Researcher: The target is a ParE toxin from a ParDE type II toxin-antitoxin system of Negativicutes: MATENSKYQVKIVPTAKKDLRDAAMYIAQDSPANARKFVADVKARINNVLANSPNICLPPRAYPFLAEQGYLRFSVHTNYSALWVWNGSVIEIHRILHNKRNWTIIMGGPEGIEEIELSE

The starting binder is a nanobody: EVQLVESGGGLVQPGGSLRLSCAASGFTSGIPYMGWFRQAPGQEREFVALIRVSDGYTDYEDSAKGRFTISRDNAKNTVYLQMNSLKPEDTGVYFCAAWAFGSSTNRLELYWGQGTQVTVSS

The predicted pose of the binder on its target:
Amino acid sequence: MATENSKYQVKIVPTAKKDLRDAAMYIAQDSPANARKFVADVKARINNVLANSPNICLPPRAYPFLAEQGYLRFSVHTNYSALWVWNGSVIEIHRILHNKRNWTIIMGGPEGIEEIELSE
Amino acid sequence: EVQLVESGGGLVQPGGSLRLSCAASGFTSGIPYMGWFRQAPGQEREFVALIRVSDGYTDYEDSAKGRFTISRDNAKNTVYLQMNSLKPEDTGVYFCAAWAFGSSTNRLELYWGQGTQVTVSS
């Protein structure tokens, strides 16, 4: 069987939409133009890469508790990742997070305490 | 219905080798990814190795690179972990992992085997 890469539906859930807005607002404090470009680039990578080739993604190996919930990781931009799951043949994006944030705290891992990353 | 059965663990001296096996059965959909994790006492389960079934791509945690090899027998739906140059730090329970769609959830779920003990000690 040849490559079965086909375009998949992508659903960005409300928490991921909020994550994207929050990241954009953070960037806009220094450069509104870079914030607009960031949002466009993230959407383009999702639509042009993830939706066509989701099989390139791997489980988030640094976070076993996320892998246990079925999460896969996709780099959407420099220093940002989408955490997504299969729902049948649909790609469901649940979070869009900065790579240096503590995902254990954010996603309710062993400590269960959400914390904003202090380094930039 | 679904089952992952590990074998091949044991006691071995530093520098020794072991070959772990994991047989998968009862999966009605394909299994896009299979892999191995390990857990030392008092530690969280850590990633060791993964194989993507569609094309055979492999990924390893840093300390396993060059020492461990994950492979798969497509005909038997079995994955192996060849562990060479074993160190005391490799001691732990090794769990087979499979990412497969759950029959009632429409989500890719992670399934675990029961684990096989690997002890590296002089």

Numbering sequentially along each chain, how does it sit?

Modeller: The binder's Tyr33 and Arg52 hydrogen-bond to the backbone of target residues Asn55 to Cys57. Nearby, its Tyr57 covers target Leu58, while its Leu50 and Trp99 meet target Pro59. CDR3 also reaches target Ala67, Glu68, Trp86 and Gly88. Salt bridges link binder Asp59 to target Arg61 and binder Arg107 to target Glu92. All structures and binding effects here are computed estimates, unconfirmed by experiment.

Researcher: Which direction does affinity move with Tyr33Asp in CDR1 and Asn106Ile in CDR3?

Modeller: Sharply downward, by prediction, so the start remains the current lead. Tyr33 bonds to the target's Cys57 backbone and rests against its Leu72, while Asn106 pairs backbones with target Gly88. This design cannot be placed reliably, and either change could be responsible.

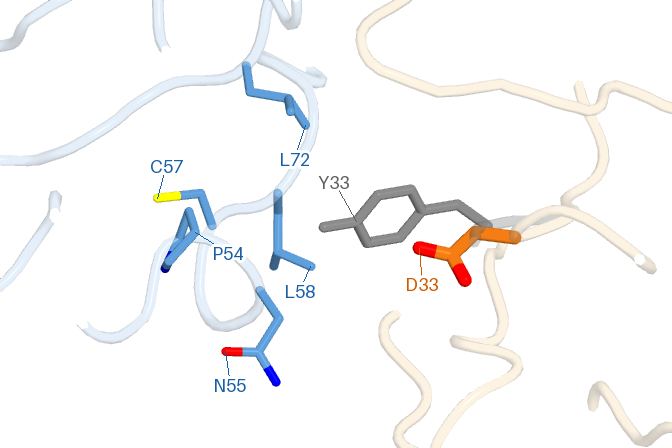
Tyr33Asp laid onto the earlier pose, with the old side chain gray, the new one orange, and target residues including Cys57 and Leu72 blue. Dashes in these pictures mark polar contacts in a single prediction; only those that persist from model to model count as bonds in the text.

Researcher: Is Pro32Arg in CDR1, with Thr105Gly in CDR3, likely to harm binding?

Modeller: No, a large benefit is predicted, and this becomes the current lead. Pro32 has no stable contact, whereas Arg32 grazes target Asn55 and Trp86. Position 105 shifts its faint contact from target Asn87 to Gly88, and binder Leu108 leaves target Trp86. These small differences hardly explain the gain, and neither change can take sole credit.

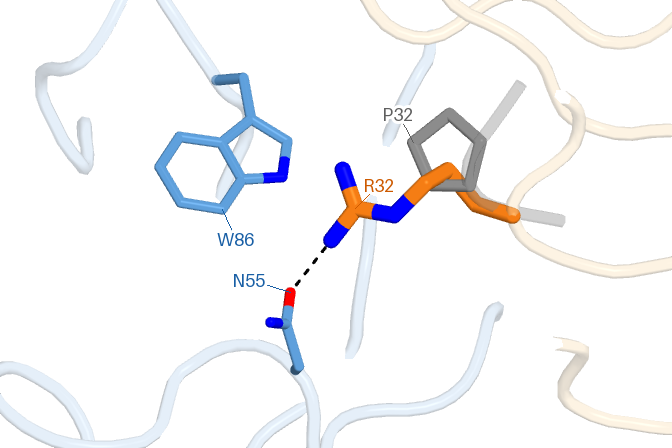
Pro32Arg beside target Asn55 and Trp86.

Researcher: With both carried forward, would I regret ordering Tyr33Asn?

Modeller: Probably; predicted binding gets much worse. In the current lead, the ring nestles against target Leu58, Pro59 and Leu72. Asparagine gives no dependable pose, perhaps because a small amide cannot cover that hydrophobic patch.

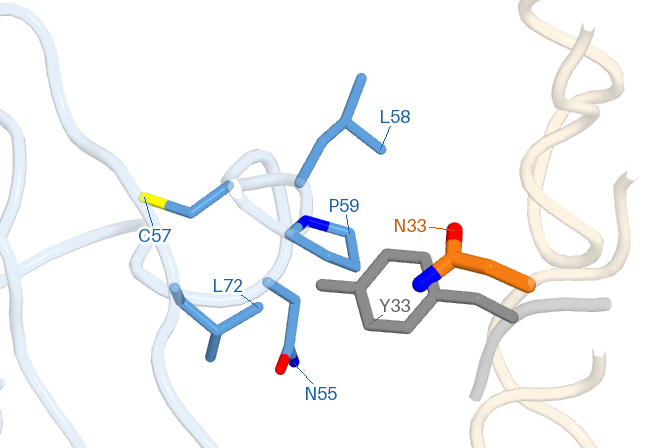
Tyr33Asn with target Cys57, Leu58, Pro59 and Leu72.

Researcher: Where does affinity go with Tyr57Gly in CDR2 and Trp99Pro in CDR3?

Modeller: Far downward in the model. The aromatic side chains covering target Leu58, Pro59 and Ala67 disappear, and the binder's placement becomes uncertain. Glycine and proline could also disturb the loops, but their effects cannot be separated.

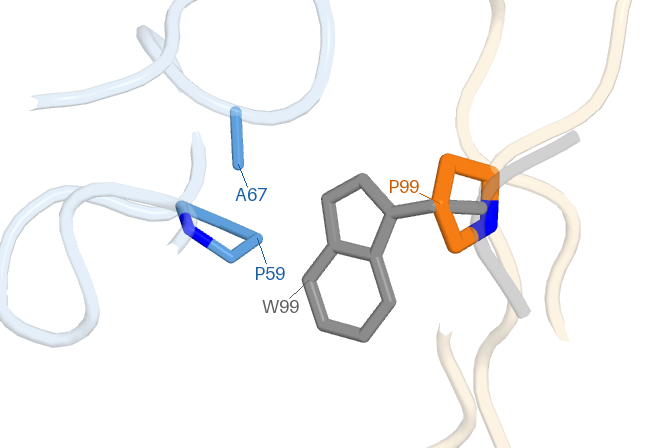
Trp99Pro laid onto the earlier pose, near target Pro59 and Ala67.

Researcher: Is Leu50Ala in CDR2, together with Asn106Ile, likely to be harmful?

Modeller: Yes, it is predicted to be very harmful. Leu50 only brushes target Leu58 in the current lead, while Asn106 bonds through its backbone to target Gly88. Alanine might leave a gap, or branched isoleucine might strain the loop, but there is no trustworthy pose to judge from.

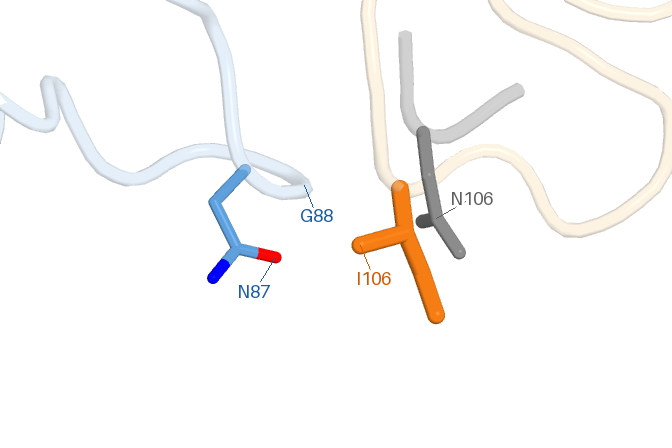
Asn106Ile beside target Asn87 and Gly88.

Researcher: Would I regret ordering Arg52Val in CDR2 with Asn106Thr?

Modeller: Probably; computed binding is far weaker. Arg52 lies against target Ile56 and hydrogen-bonds to its backbone, whereas valine merely skims target Leu58. Thr106 keeps the backbone bond and packing with target Gly88. That points toward losing the arginine as the cause, though only by inference.

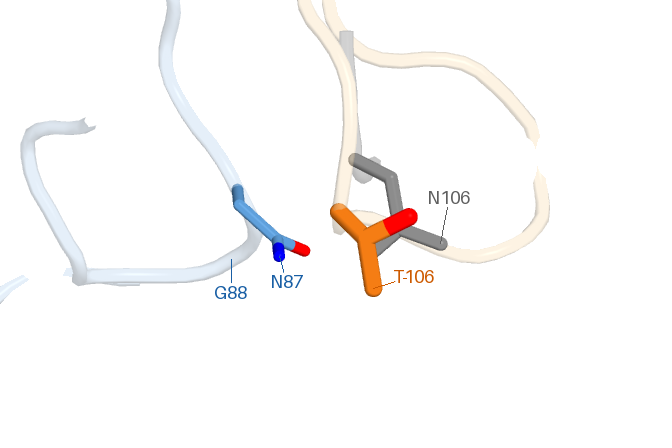
Asn106Thr beside target Asn87 and Gly88.

Researcher: Which way does affinity move with Trp99Val alone?

Modeller: Steeply downward, the prediction says. Tryptophan spans target Pro59 and Ala67, and with valine no convincing arrangement emerges. Both are hydrophobic, so the breadth of the ring probably matters.

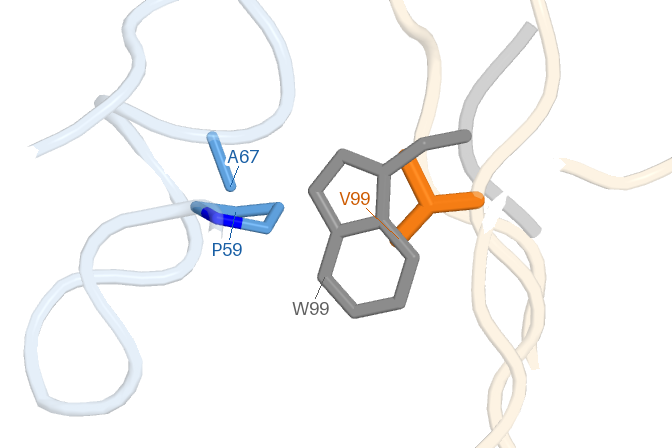
Trp99Val near target Pro59 and Ala67.

Researcher: Is Tyr33Asp by itself likely to hurt?

Modeller: Yes, a large loss is expected, even with Asn106 intact. The new contacts are uncertain, but replacing a ring with a short, charged side chain plausibly suits the target's Leu58, Pro59 and Leu72 poorly.

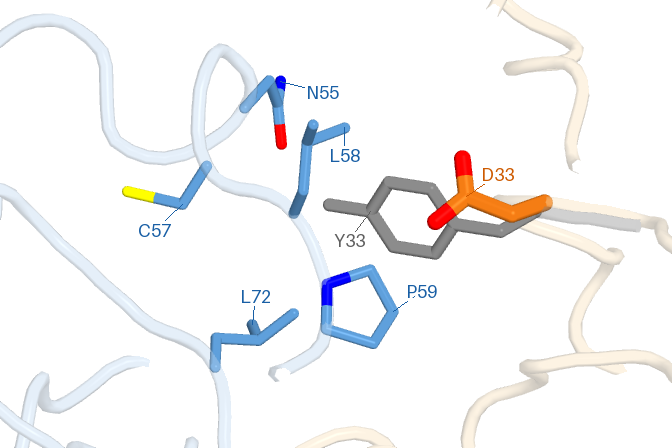
Tyr33Asp laid onto the earlier pose, with target Cys57, Leu58, Pro59 and Leu72.

Researcher: Is Tyr57Leu something I'd regret ordering?

Modeller: Probably; modelled binding gets worse, though less dramatically. Leucine still meets target Leu58, and binder Arg107 regains contact with target Val85, so the contacts offer no clear explanation. A flat ring may simply fit better here.

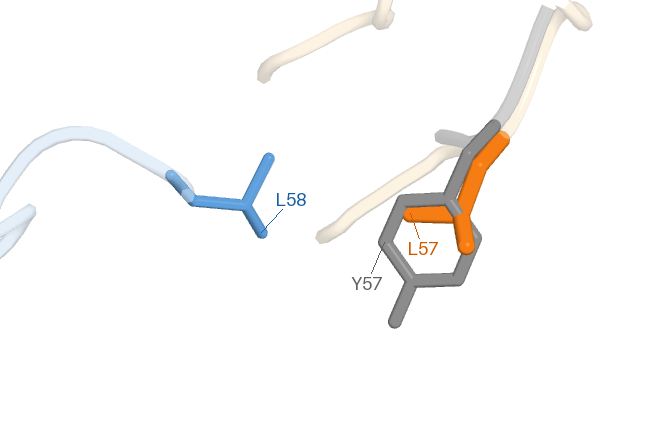
Tyr57Leu beside target Leu58.

Researcher: Where does affinity go with Arg32Ile and, in CDR2, Asp55Gly?

Modeller: Predicted affinity falls a long way. Arg32 lightly touches target Asn55 and Trp86, binder Asp55 has no regular partner on the target, and the new design has no reliable placement. Arginine's polar reach may matter, or glycine may loosen CDR2.

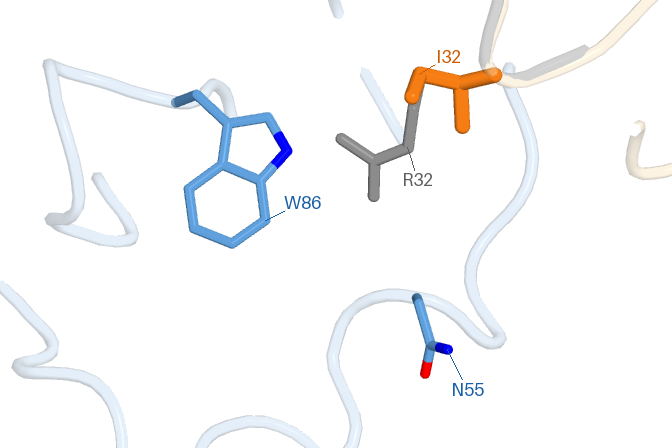
Arg32Ile near target Asn55 and Trp86.

Researcher: Is Leu108Phe in CDR3 likely to harm binding?

Modeller: Yes, severely, according to the prediction. Leucine sits against target Leu72, and phenylalanine keeps that contact while adding target Trp86. The contacts do not explain the loss, and touching more of the target need not mean fitting better.

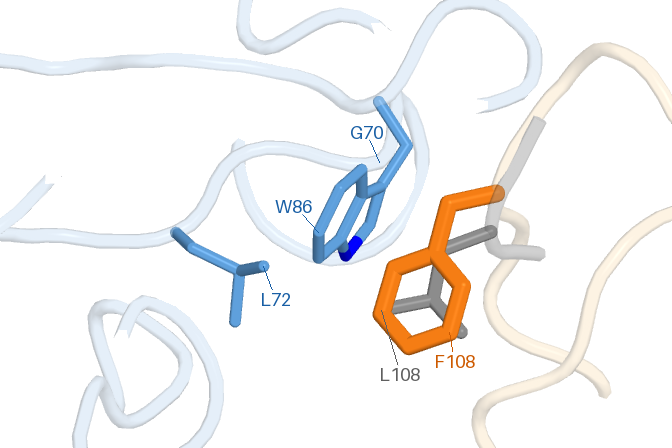
Leu108Phe with target Gly70, Leu72 and Trp86.

Researcher: Would I regret ordering Leu110Trp, also in CDR3?

Modeller: Probably; expected binding is much poorer. Leucine leans on Ala67 and Glu68 in a target helix. With tryptophan, the model cannot position the binder confidently, possibly because the double ring is too bulky there.

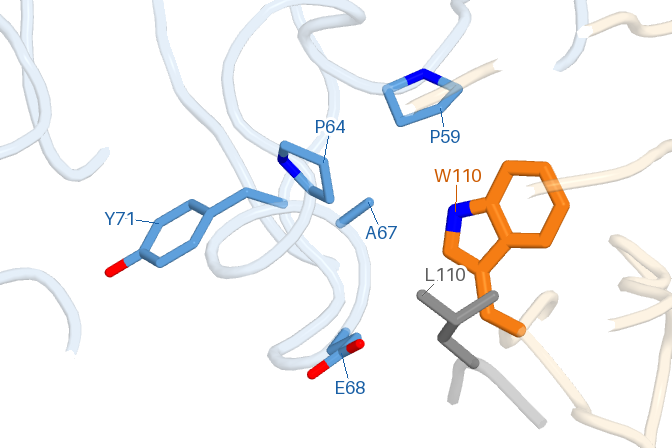
Leu110Trp among target Pro59, Pro64, Ala67, Glu68 and Tyr71.

Researcher: Which direction does Tyr33Ala take affinity?

Modeller: Strongly downward, as computed. No credible pose results, and a methyl group presumably replaces neither tyrosine's packing nor its hydrogen bond to target Cys57.

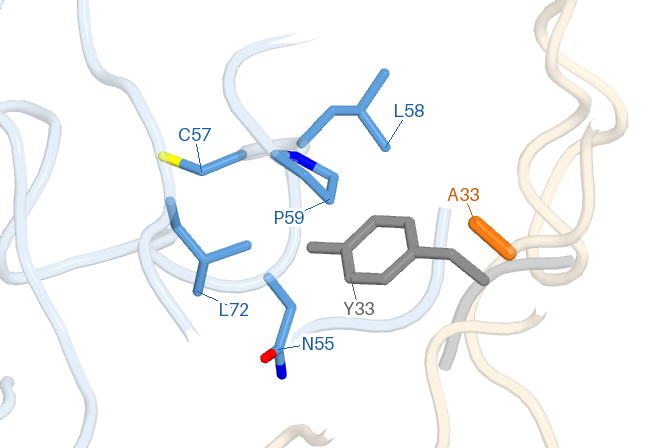
Tyr33Ala with target Cys57, Leu58, Pro59 and Leu72.

Researcher: Is Tyr33Val likely to be harmful?

Modeller: Yes, the predicted loss is again large, and the placement doubtful. Valine is hydrophobic but short. Taken with aspartate, asparagine and alanine, it suggests this site favors a long aromatic side chain whose hydroxyl can reach the target backbone, although no design separates ring from hydroxyl.

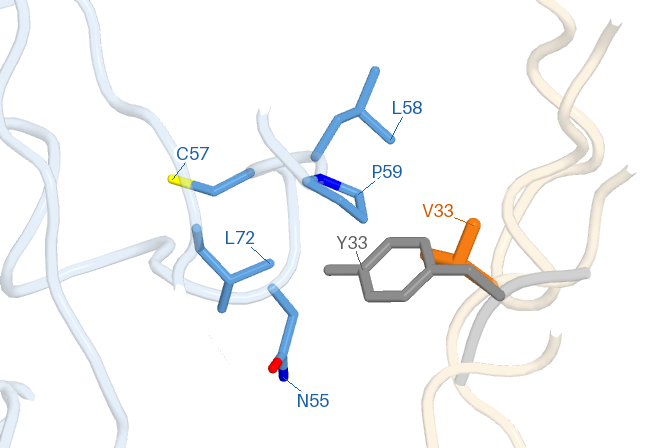
Tyr33Val with target Cys57, Leu58, Pro59 and Leu72.

Researcher: Is Leu110Phe something I'd regret ordering?

Modeller: No, it improves predicted binding and becomes the current lead. Phenylalanine meets target Ala67 and Glu68 just as leucine does. A single ring may fill that space more fully without tryptophan's bulk.

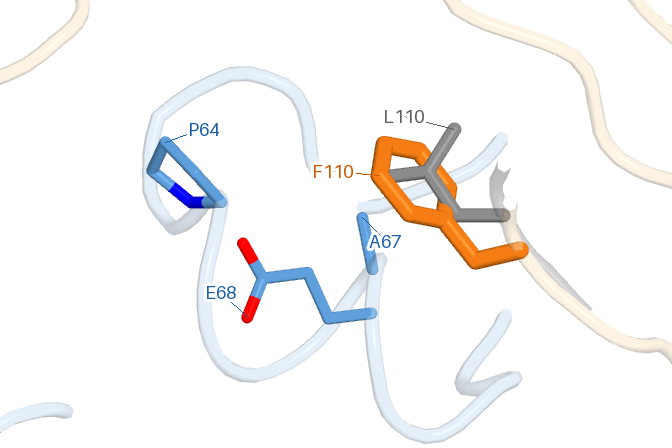
Leu110Phe beside target Pro64, Ala67 and Glu68.

Researcher: Which design is best overall?

Modeller: The one carrying Pro32Arg, Thr105Gly and Leu110Phe: EVQLVESGGGLVQPGGSLRLSCAASGFTSGIRYMGWFRQAPGQEREFVALIRVSDGYTDYEDSAKGRFTISRDNAKNTVYLQMNSLKPEDTGVYFCAAWAFGSSGNRLEFYWGQGTQVTVSS

It is predicted to bind far better than the start, with moderate confidence in its interface, where Arg32 now hydrogen-bonds to target Asn55.

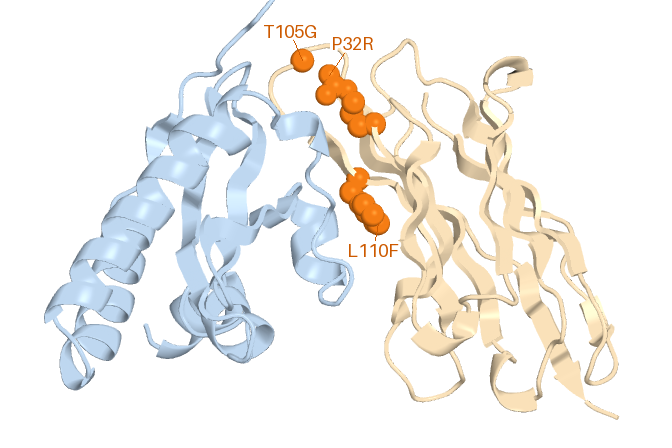
The final complex, with the target pale blue, the binder pale orange, and side chains differing from the start as orange spheres.

Researcher: So what does this target want from a binder?

Modeller: The predictions favor aromatic cover for its Leu58, Pro59, Ala67 and Leu72, supplied by binder Tyr33, Tyr57 and Trp99. Size matters in CDR3, with leucine preferred at 108 and phenylalanine at 110. Around that core, the best design keeps hydrogen bonds from Arg52 and Asn106 to the target backbone, plus Arg32 and Gly105, although none of these is varied alone. The salt bridges from binder Asp59 and Arg107 persist but are untested. The predictions argue against small side chains at 33, whether polar or hydrophobic, and against leucine at 57, valine at 99, phenylalanine at 108 and tryptophan at 110.